A tryptophan on a helix is the most distinctive residue of this site on a bacterial plasmid stabilization system protein. Around it lie aliphatic side chains, several charged residues and a short strand. The binder is a nanobody of 124 residues. All structures and binding effects described here come from computation, and none has been measured.

Target sequence: MTFKDVYILKDAVNDLEDGKIFYDQQELGVGDYFWDSVLADMESLMIHAGIHKKSNALHQMLAKRFPYVIYYEIKNDIVYVVAVLPMRRNPVWIIKKLEERS

Starting nanobody: QVQLVESGGGLVQAGDSLRVSCAGSGFTFSLFSFGWFRQAPGKEREFVASIHRGGSTNYADSVRGRFTISRDNAESMMYLQMNSLKPEDTAVYYCAAGLGLFGPPKDEEPYDYWGQGTQVTVSS

The predicted pose of the binder on its target:
């Protein structure tokens, strides 16, 4: 355990907001549950960062309760969450989205 | 679009109290952590206080016991109550919002959104 904190970068905050809106449109209140659940998944990175599959310089952690992938990198003992994207999107779309953020 | 707007700054005498406020709009206020930072002329911006989305707080040693950070999620407002003001508290005070996950963050890096600042001047 050597990590100082987990920081959620601006693009990933926007991803969380998009997900919250999507789920609130399905049923009001589910967006808050989505937000809290995914943030709790990110909190686990203080212990588990670096153990997840790495592709294109980013580690990928599956969200526990929602079909989302949390993309993160580690720099100077800090975990940076770069993206939080739906699992079932076209892989080409995912790659393009991540490249726009590098 | 996310906006943070500070207000309540002004000129006060040493020993006085002042409350500065930060209004948030364009986001779900209750889901964010907030911080106050300040910058005196010719100095680097420094941490003052922060309040986590879960309610825990942290303070710079120079203000501990004199300043109190609080939030009102229903009104989308964050406050900094500044008591026993000293001339060295003179600065532009900035509010900031972000999602740093562990403890109220003291560094600027986890804060994604910043206000324009409000001037606080403490005369002797």
């Amino acid at each position: 355990m050597t990590f100082k904190d987990v920081y959620i970068l601006k693009d990933a905050v926007n991803d969380l907001e998009d997900g919250k809106i999507f789920y609130d449109q399905q049923e009001l209140g589910v967006g808050d549950y989505f937000w809290d659940s995914v943030l709790a998944d990110m909190e686990s990175l203080m212990i588990h960062a670096g153990i997840h599959k790495k592709s294109n310089a980013l580690h990928q952690m599956l969200a526990k309760r929602f079909p989302y992938v949390i993309y993160y990198e580690i720099k100077n003992d800090i975990v940076y969450v770069v993206a939080v994207l739906p699992m079932r999107r076209n892989p080409v779309w995912i790659i393009k989205k991540l490249e726009e953020r590098s | 679009q996310v906006q943070l707007v500070e207000s309540g700054g002004g000129l006060v005498q040493a020993g006085d109290s002042l409350r500065v406020s930060c209004a948030g709009s364009g986001f779900t206020f209750s889901l964010f952590s907030f911080g106050w930072f300040r910058q005196a002329p010719g100095k680097e911006r420094e941490f003052v206080a922060s309040i986590h989305r879960g309610g825990s707080t942290n303070y710079a040693d120079s203000v501990r016991g004199r300043f109190t950070i609080s939030r009102d999620n229903a009104e989308s407002m964050m406050y900094l109550q500044m008591n026993s003001l000293k001339p060295e508290d003179t600065a532009v005070y900035y509010c900031a919002a972000g999602l740093g996950l562990f403890g109220p963050p003291k560094d600027e890096e986890p804060y994604d959104y910043w206000g324009q600042g409000t001037q606080v001047t403490v005369s002797s």

Residues are numbered sequentially along each chain, with no antibody numbering scheme. At the outset, the nanobody's CDR1 lies against the target's Val13, Lys20 and Trp35, and its CDR2 reaches the target's Asp36 and Glu43. CDR3 runs along the strand from Val6 to Ile8 of the target and touches the neighbouring helices. Every mutation is in the nanobody, and each variant is built on and compared with the incumbent, the best design so far.

Q: What happens with valine in place of Thr28 in CDR1 and tyrosine in place of Leu99 in CDR3?

A: The pair is expected to hurt. In the incumbent, Thr28 rests against the target's Lys20, and Leu99 sits among its Ile8, Val13 and Trp35. The variant cannot be placed reliably on the target. A rigid, polar-tipped ring may fit the leucine's niche poorly, but either mutation could be responsible.

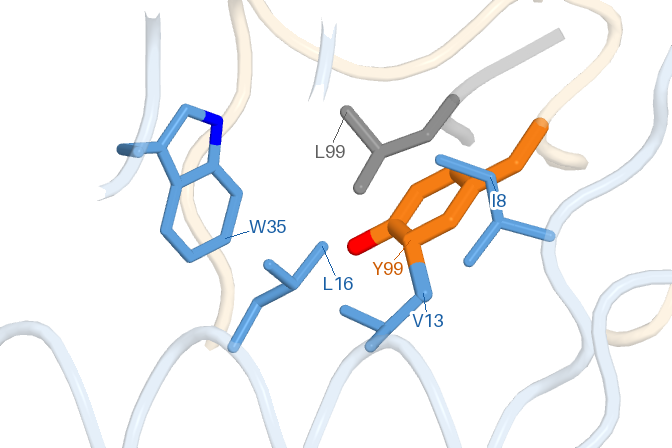
Tyrosine in place of Leu99 near the target's Ile8, Val13 and Trp35, with the old side chain gray, the new one orange and target residues blue. Throughout, dashed lines are the polar contacts of just the one model drawn; a bond that most other predictions lack is treated as absent in the text.

Q: How does CDR3 fare with arginine in place of Phe102 and tyrosine in place of Asp112?

A: Predicted binding is about the same, so the incumbent stays. Phe102 touches the target's Asp5, Val6, Glu43 and Met46, whereas arginine keeps only Met46. Tyr112 leaves the target's Lys10 to lie against Ile8 and Val13, hydrogen bonding to the Ile8 backbone. Elsewhere, the nanobody's Leu31 gains a backbone hydrogen bond to the target's Trp35, while its Arg53 and Glu109 lose their bonds to Glu43 and Tyr80. Gains and losses plausibly cancel.

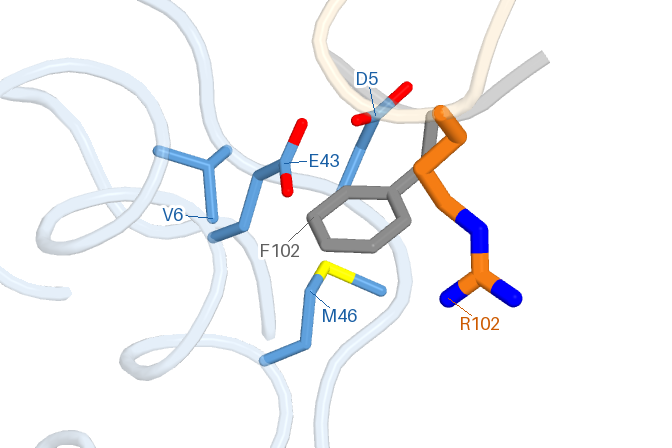
Arginine in place of Phe102, with the target's Asp5, Val6, Glu43 and Met46.

Q: What about valine in place of Leu101 in CDR3?

A: This variant is predicted to bind more weakly. Leu101 pairs its backbone with the target's Val6 and nestles against Val6, Ile8, Met42 and Glu43. No dependable complex emerges with valine, which is a carbon shorter and probably underfills that space.

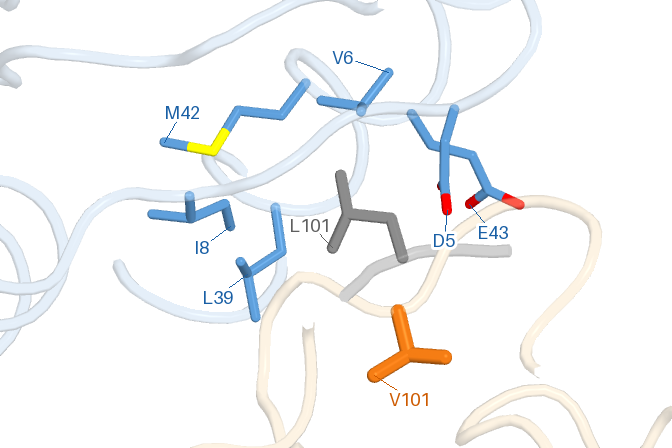
Valine in place of Leu101, amid the target's Val6, Ile8, Met42 and Glu43.

Q: Suppose the loop has proline in place of Leu101 and valine in place of Phe102. What follows?

A: Weaker binding is predicted, and the binding mode is uncertain. Proline has no amide hydrogen to donate, which could disrupt pairing with the target's Val6. Valine offers less surface than phenylalanine to the target's Met46. The two effects cannot be separated.

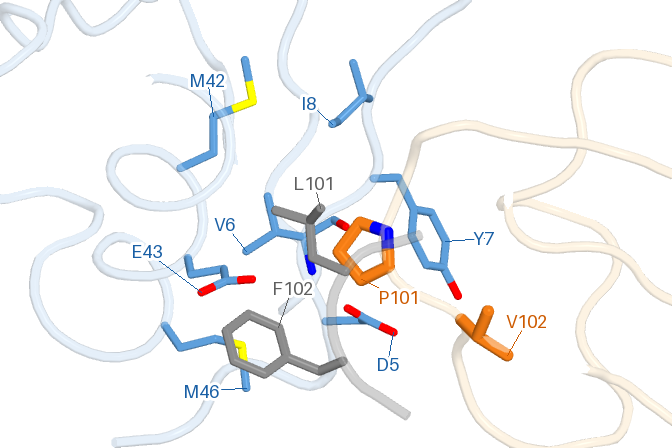
Proline in place of Leu101 and valine in place of Phe102, overlaid on the incumbent's pose near the target's Val6, Met42 and Met46.

Q: What does tyrosine in place of Phe102 do?

A: It is expected to hurt, although it adds only a hydroxyl. The phenylalanine ring lies between the target's Val6, Glu43 and Met46, where that group may be awkward to accommodate. With no trustworthy pose for the variant, this remains a guess.

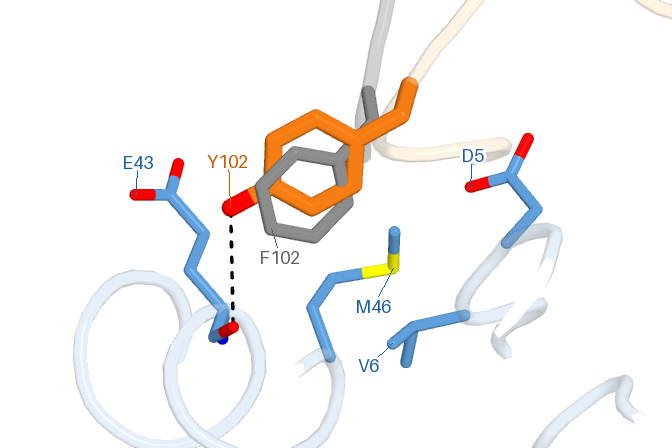
Tyrosine in place of Phe102, beside the target's Asp5, Val6, Glu43 and Met46.

Q: What is the effect of glutamate in place of Arg53 in CDR2, with methionine in place of Phe102?

A: The variant is predicted to bind more weakly, and it finds no convincing placement. Arg53 forms salt bridges with the target's Asp36 and Glu43, so glutamate would bring negative charge to an acidic patch. Repulsion is a reasonable inference, though losing the ring at 102 may also count.

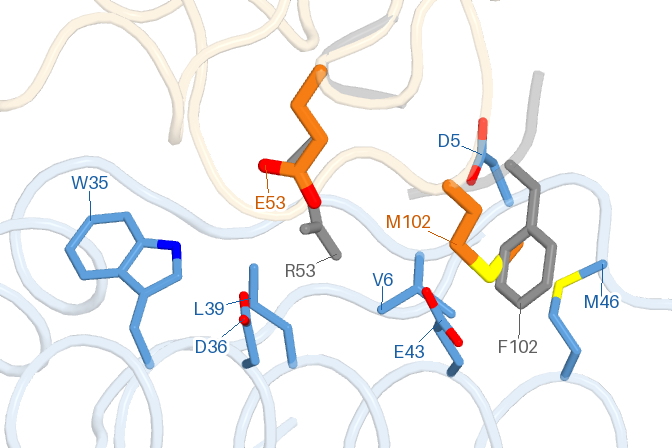
Glutamate in place of Arg53 and methionine in place of Phe102, overlaid on the incumbent's pose near the target's Asp36, Glu43 and Met46.

Q: What comes of isoleucine in place of Gly100, alongside valine in place of Leu101?

A: Little change in binding is expected, and the incumbent is kept. Gly100 only grazes the target's Val6, while isoleucine leans on its Tyr7. Val101 retains the backbone pairing with the target's Val6 but misses Met42. The backbones of the nanobody's Leu99 and Gly103 gain hydrogen bonds to the target's Ile8 and Asp5. Since the valine alone is predicted to hurt, the isoleucine seems to compensate for it.

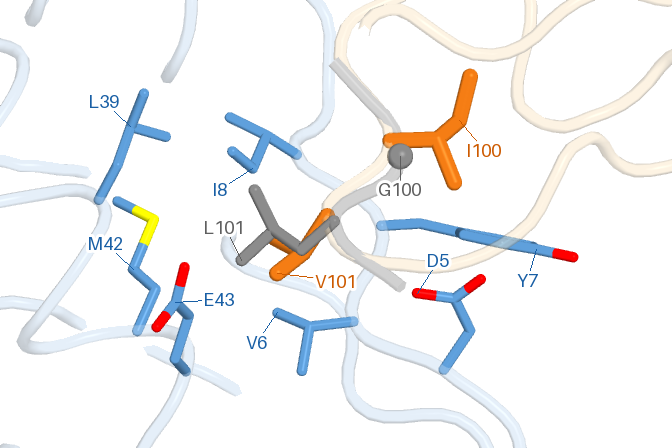
Isoleucine in place of Gly100 and valine in place of Leu101, with the target's Val6, Tyr7, Ile8 and Met42.

Q: How does tryptophan in place of Phe102 compare?

A: The prediction is weaker binding, with no reliable pose. The larger ring system may not settle against the target's Val6 and Met46 as phenylalanine does. Together with the tyrosine result, this suggests that being aromatic is not enough here.

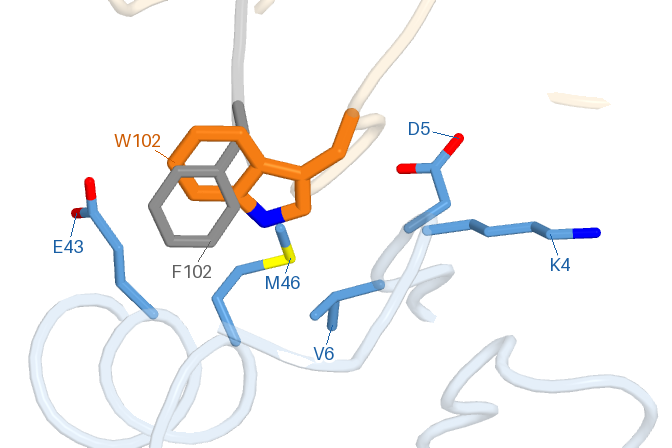
Tryptophan in place of Phe102, near the target's Asp5, Val6, Glu43 and Met46.

Q: Consider isoleucine in place of Thr28 and lysine in place of Arg53. What is the result?

A: These mutations together are expected to hurt, and leave the complex poorly defined. Lysine keeps the positive charge but lacks the broad guanidinium group with which arginine engages the target's Asp36 and Glu43. Isoleucine removes a hydroxyl beside the target's Lys20. Either change might matter.

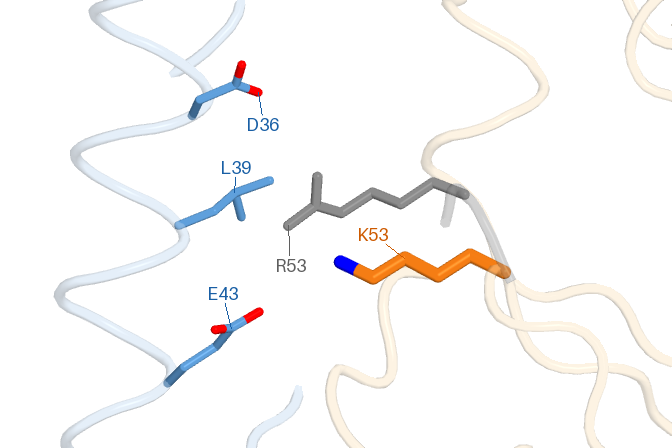
Lysine in place of Arg53, facing the target's Asp36, Leu39 and Glu43.

Q: And glutamine in place of Thr28, with valine in place of Phe102?

A: This combination is predicted to bind more weakly. Glutamine lengthens the side chain next to the target's Lys20, and valine shortens the one that reaches its Met46. The modelled pose is too doubtful to show which is at fault.

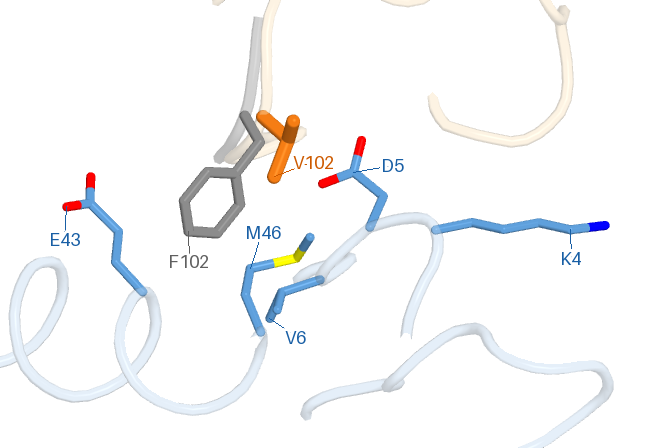
Valine in place of Phe102, with the target's Asp5, Val6, Glu43 and Met46.

Q: What happens with tyrosine in place of Leu31 in CDR1?

A: It is predicted to bind far more tightly, and becomes the incumbent. Like leucine, tyrosine lies against the target's Lys20 and Trp35, but it also hydrogen bonds to Asp32. A ring tipped with a hydroxyl appears well suited to a tryptophan bordered by acidic residues.

The backbones of the nanobody's Leu99 and Gly103 also gain hydrogen bonds to the target's Ile8 and Asp5. Its Thr28 and Phe32 draw away from the target's Lys20 and Trp35, respectively. As the only mutation, the tyrosine earns the credit, though part of its effect may come through reseating CDR3.

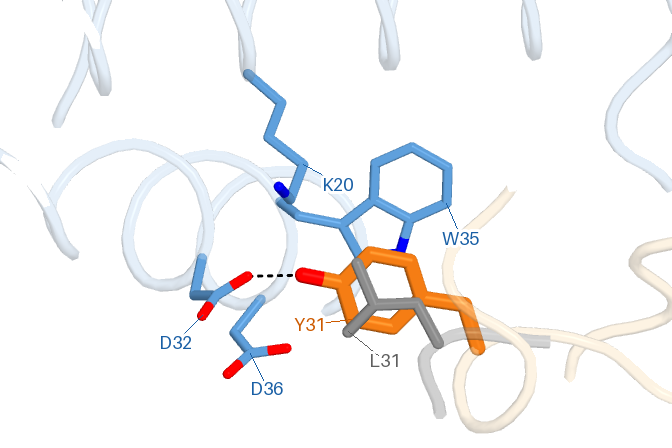
Tyrosine in place of Leu31, among the target's Lys20, Asp32, Trp35 and Asp36.

Q: What follows from phenylalanine in place of Tyr31 and arginine in place of Leu99?

A: Much weaker binding is predicted, and no credible pose remains. Phenylalanine lacks the hydroxyl that can bond to the target's Asp32. Arginine would push a charge among the target's nonpolar Ile8, Val13 and Trp35. Both are plausible causes, and this variant cannot distinguish them.

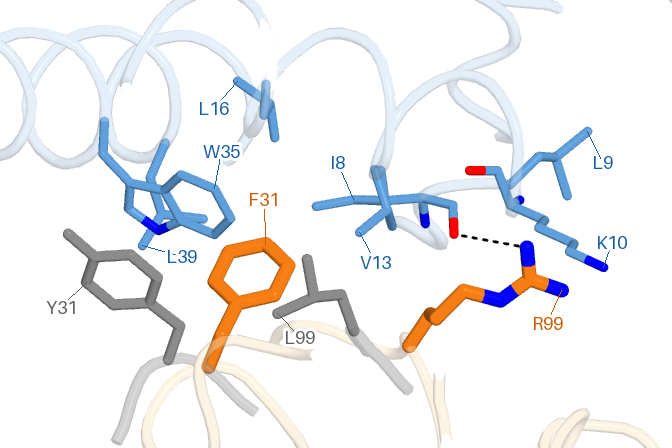
Arginine in place of Leu99 and phenylalanine in place of Tyr31, with the target's Ile8, Val13, Trp35 and Leu39.

Q: What about methionine in place of Leu99 and serine in place of Asp112?

A: The pair is expected to help, and both mutations are carried forward. Methionine keeps leucine's backbone bond and nonpolar contacts, and extends to the target's Leu39. Serine, like the aspartate, touches the target's Lys10 and hydrogen bonds to its backbone. The nanobody's Tyr31 loses contact with the target's Lys20, and its Leu101 with Leu39. A flexible methionine may fill the niche better, but serine could share in the gain.

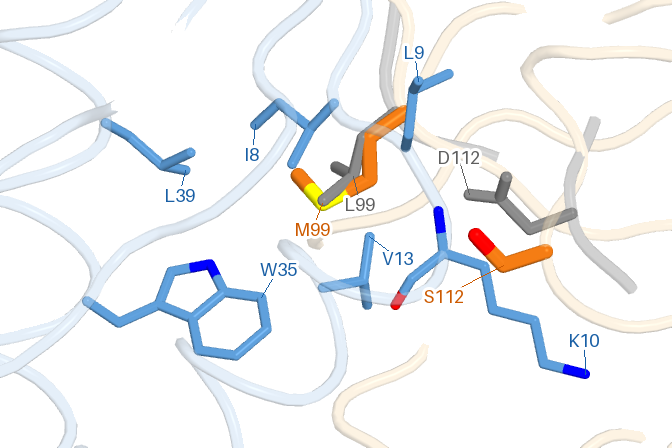
Methionine in place of Leu99 and serine in place of Asp112, with the target's Ile8, Lys10, Val13, Trp35 and Leu39.

Q: How does glutamate in place of Pro110 in CDR3 fare?

A: It is expected to hurt. Glutamate keeps proline's contact with the target's Tyr7 and adds a hydrogen bond to it, but the nanobody's Glu109 no longer rests on the target's Tyr80. Proline's rigidity may hold the loop in a shape worth more than the new bond.

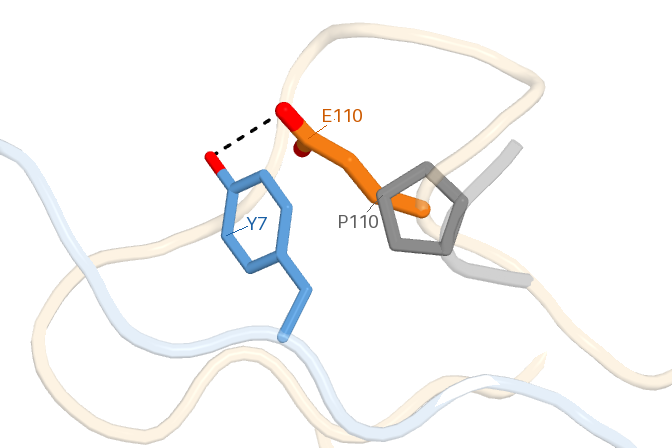
Glutamate in place of Pro110, next to the target's Tyr7.

Q: What is the effect of valine in place of Leu101, now with alanine in place of Pro105?

A: This variant is predicted to bind much more weakly. Valine preserves the backbone bonds to the target's Asp5 and Val6 but again falls short of Met42. Alanine touches the target's Tyr7 as proline does, and the nanobody's Tyr31 regains contact with the target's Lys20. The unfilled space fits the earlier valine results, although a looser loop may add to the cost.

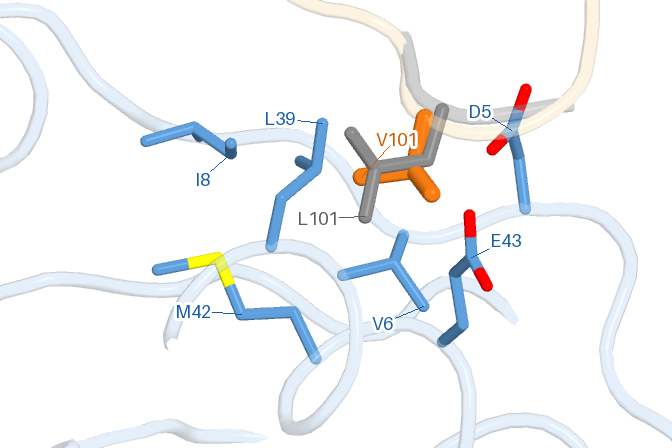
Valine in place of Leu101, with the target's Val6, Ile8, Leu39, Met42 and Glu43.

Q: What does tyrosine in place of Leu101 do?

A: It is expected to hurt greatly. The backbone bonds survive, but the side chain gives up the target's Val6, Ile8 and Met42 and touches only Glu43. The nanobody's Phe102 also slips off the target's Val6. The ring apparently cannot enter leucine's pocket, and backbone pairing does not make up for that.

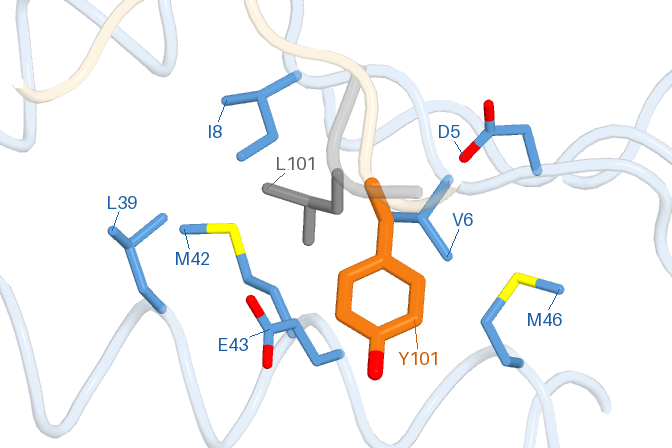
Tyrosine in place of Leu101, near the target's Val6, Ile8, Met42 and Glu43.

Q: What comes of serine in place of Thr28 and isoleucine in place of Ser112?

A: Tighter binding is predicted, making this variant the incumbent. Thr28 only brushes the target's Lys20, whereas serine hydrogen bonds to Glu17 through both side chain and backbone, and touches Trp35. Isoleucine gives up the bond to the target's Lys10 backbone but lies against both Lys10 and Val13.

The nanobody's Tyr31 gains contact with the target's Asp36, Leu39 and the Asp32 backbone. Its Pro105 leaves the target's Tyr7, and its Tyr113 loses a hydrogen bond to Asn14. Closer seating of CDR1 and added nonpolar contact could each explain the gain.

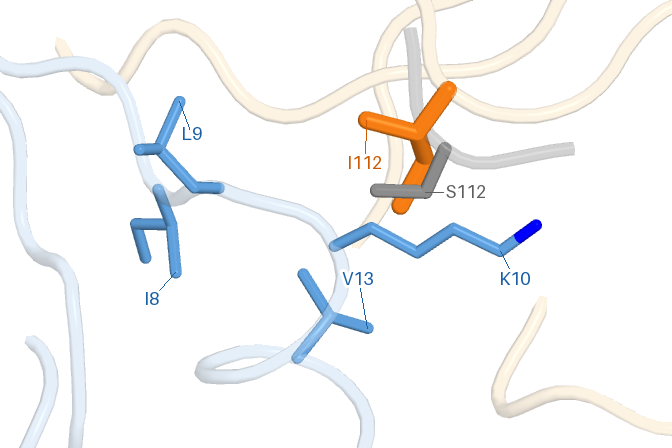
Isoleucine in place of Ser112, beside the target's Ile8, Lys10 and Val13.

That variant is the best design overall. It has serine in place of Thr28, tyrosine in place of Leu31, methionine in place of Leu99 and isoleucine in place of Asp112. Its interface is modelled with confidence, and it is predicted to bind far more tightly than the starting nanobody.

Final nanobody: QVQLVESGGGLVQAGDSLRVSCAGSGFSFSYFSFGWFRQAPGKEREFVASIHRGGSTNYADSVRGRFTISRDNAESMMYLQMNSLKPEDTAVYYCAAGMGLFGPPKDEEPYIYWGQGTQVTVSS

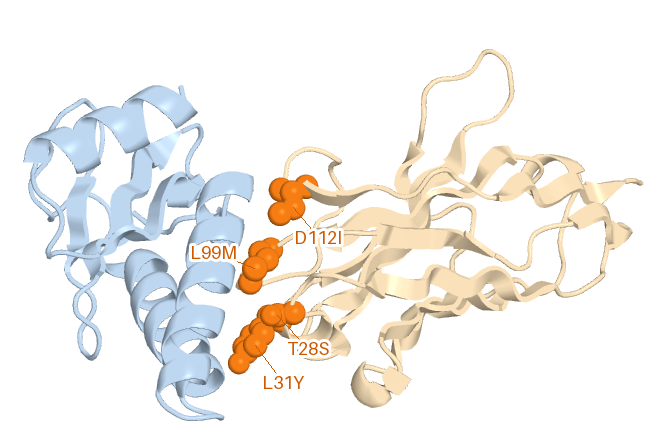
The whole final complex, with the target pale blue, the nanobody pale orange and the side chains that differ from the start as orange spheres.

Against this target, the predictions favor nonpolar side chains fitted to the surface between strand and helices, with hydrogen bonds around the edge. The clearest gain comes from tyrosine at nanobody position 31, which covers the target's Trp35 and bonds to Asp32 and Asp36. CDR3 should pair its backbone with the target's Val6 and Ile8. It does best with leucine at 101 reaching the target's Met42, phenylalanine at 102 against Met46, and proline at 110 on Tyr7.

With less certainty, because these positions change only in pairs, the predictions favor a flexible nonpolar residue at 99, a small hydroxyl-bearing one at 28 near the target's Glu17, an aliphatic one at 112 beside Val13, and arginine at 53 facing Glu43. They argue against shrinking or enlarging the side chain at 101, using a bigger ring at 102 or replacing the proline at 110. Bulk or charge at 99 and an acidic residue at 53 also look unfavorable.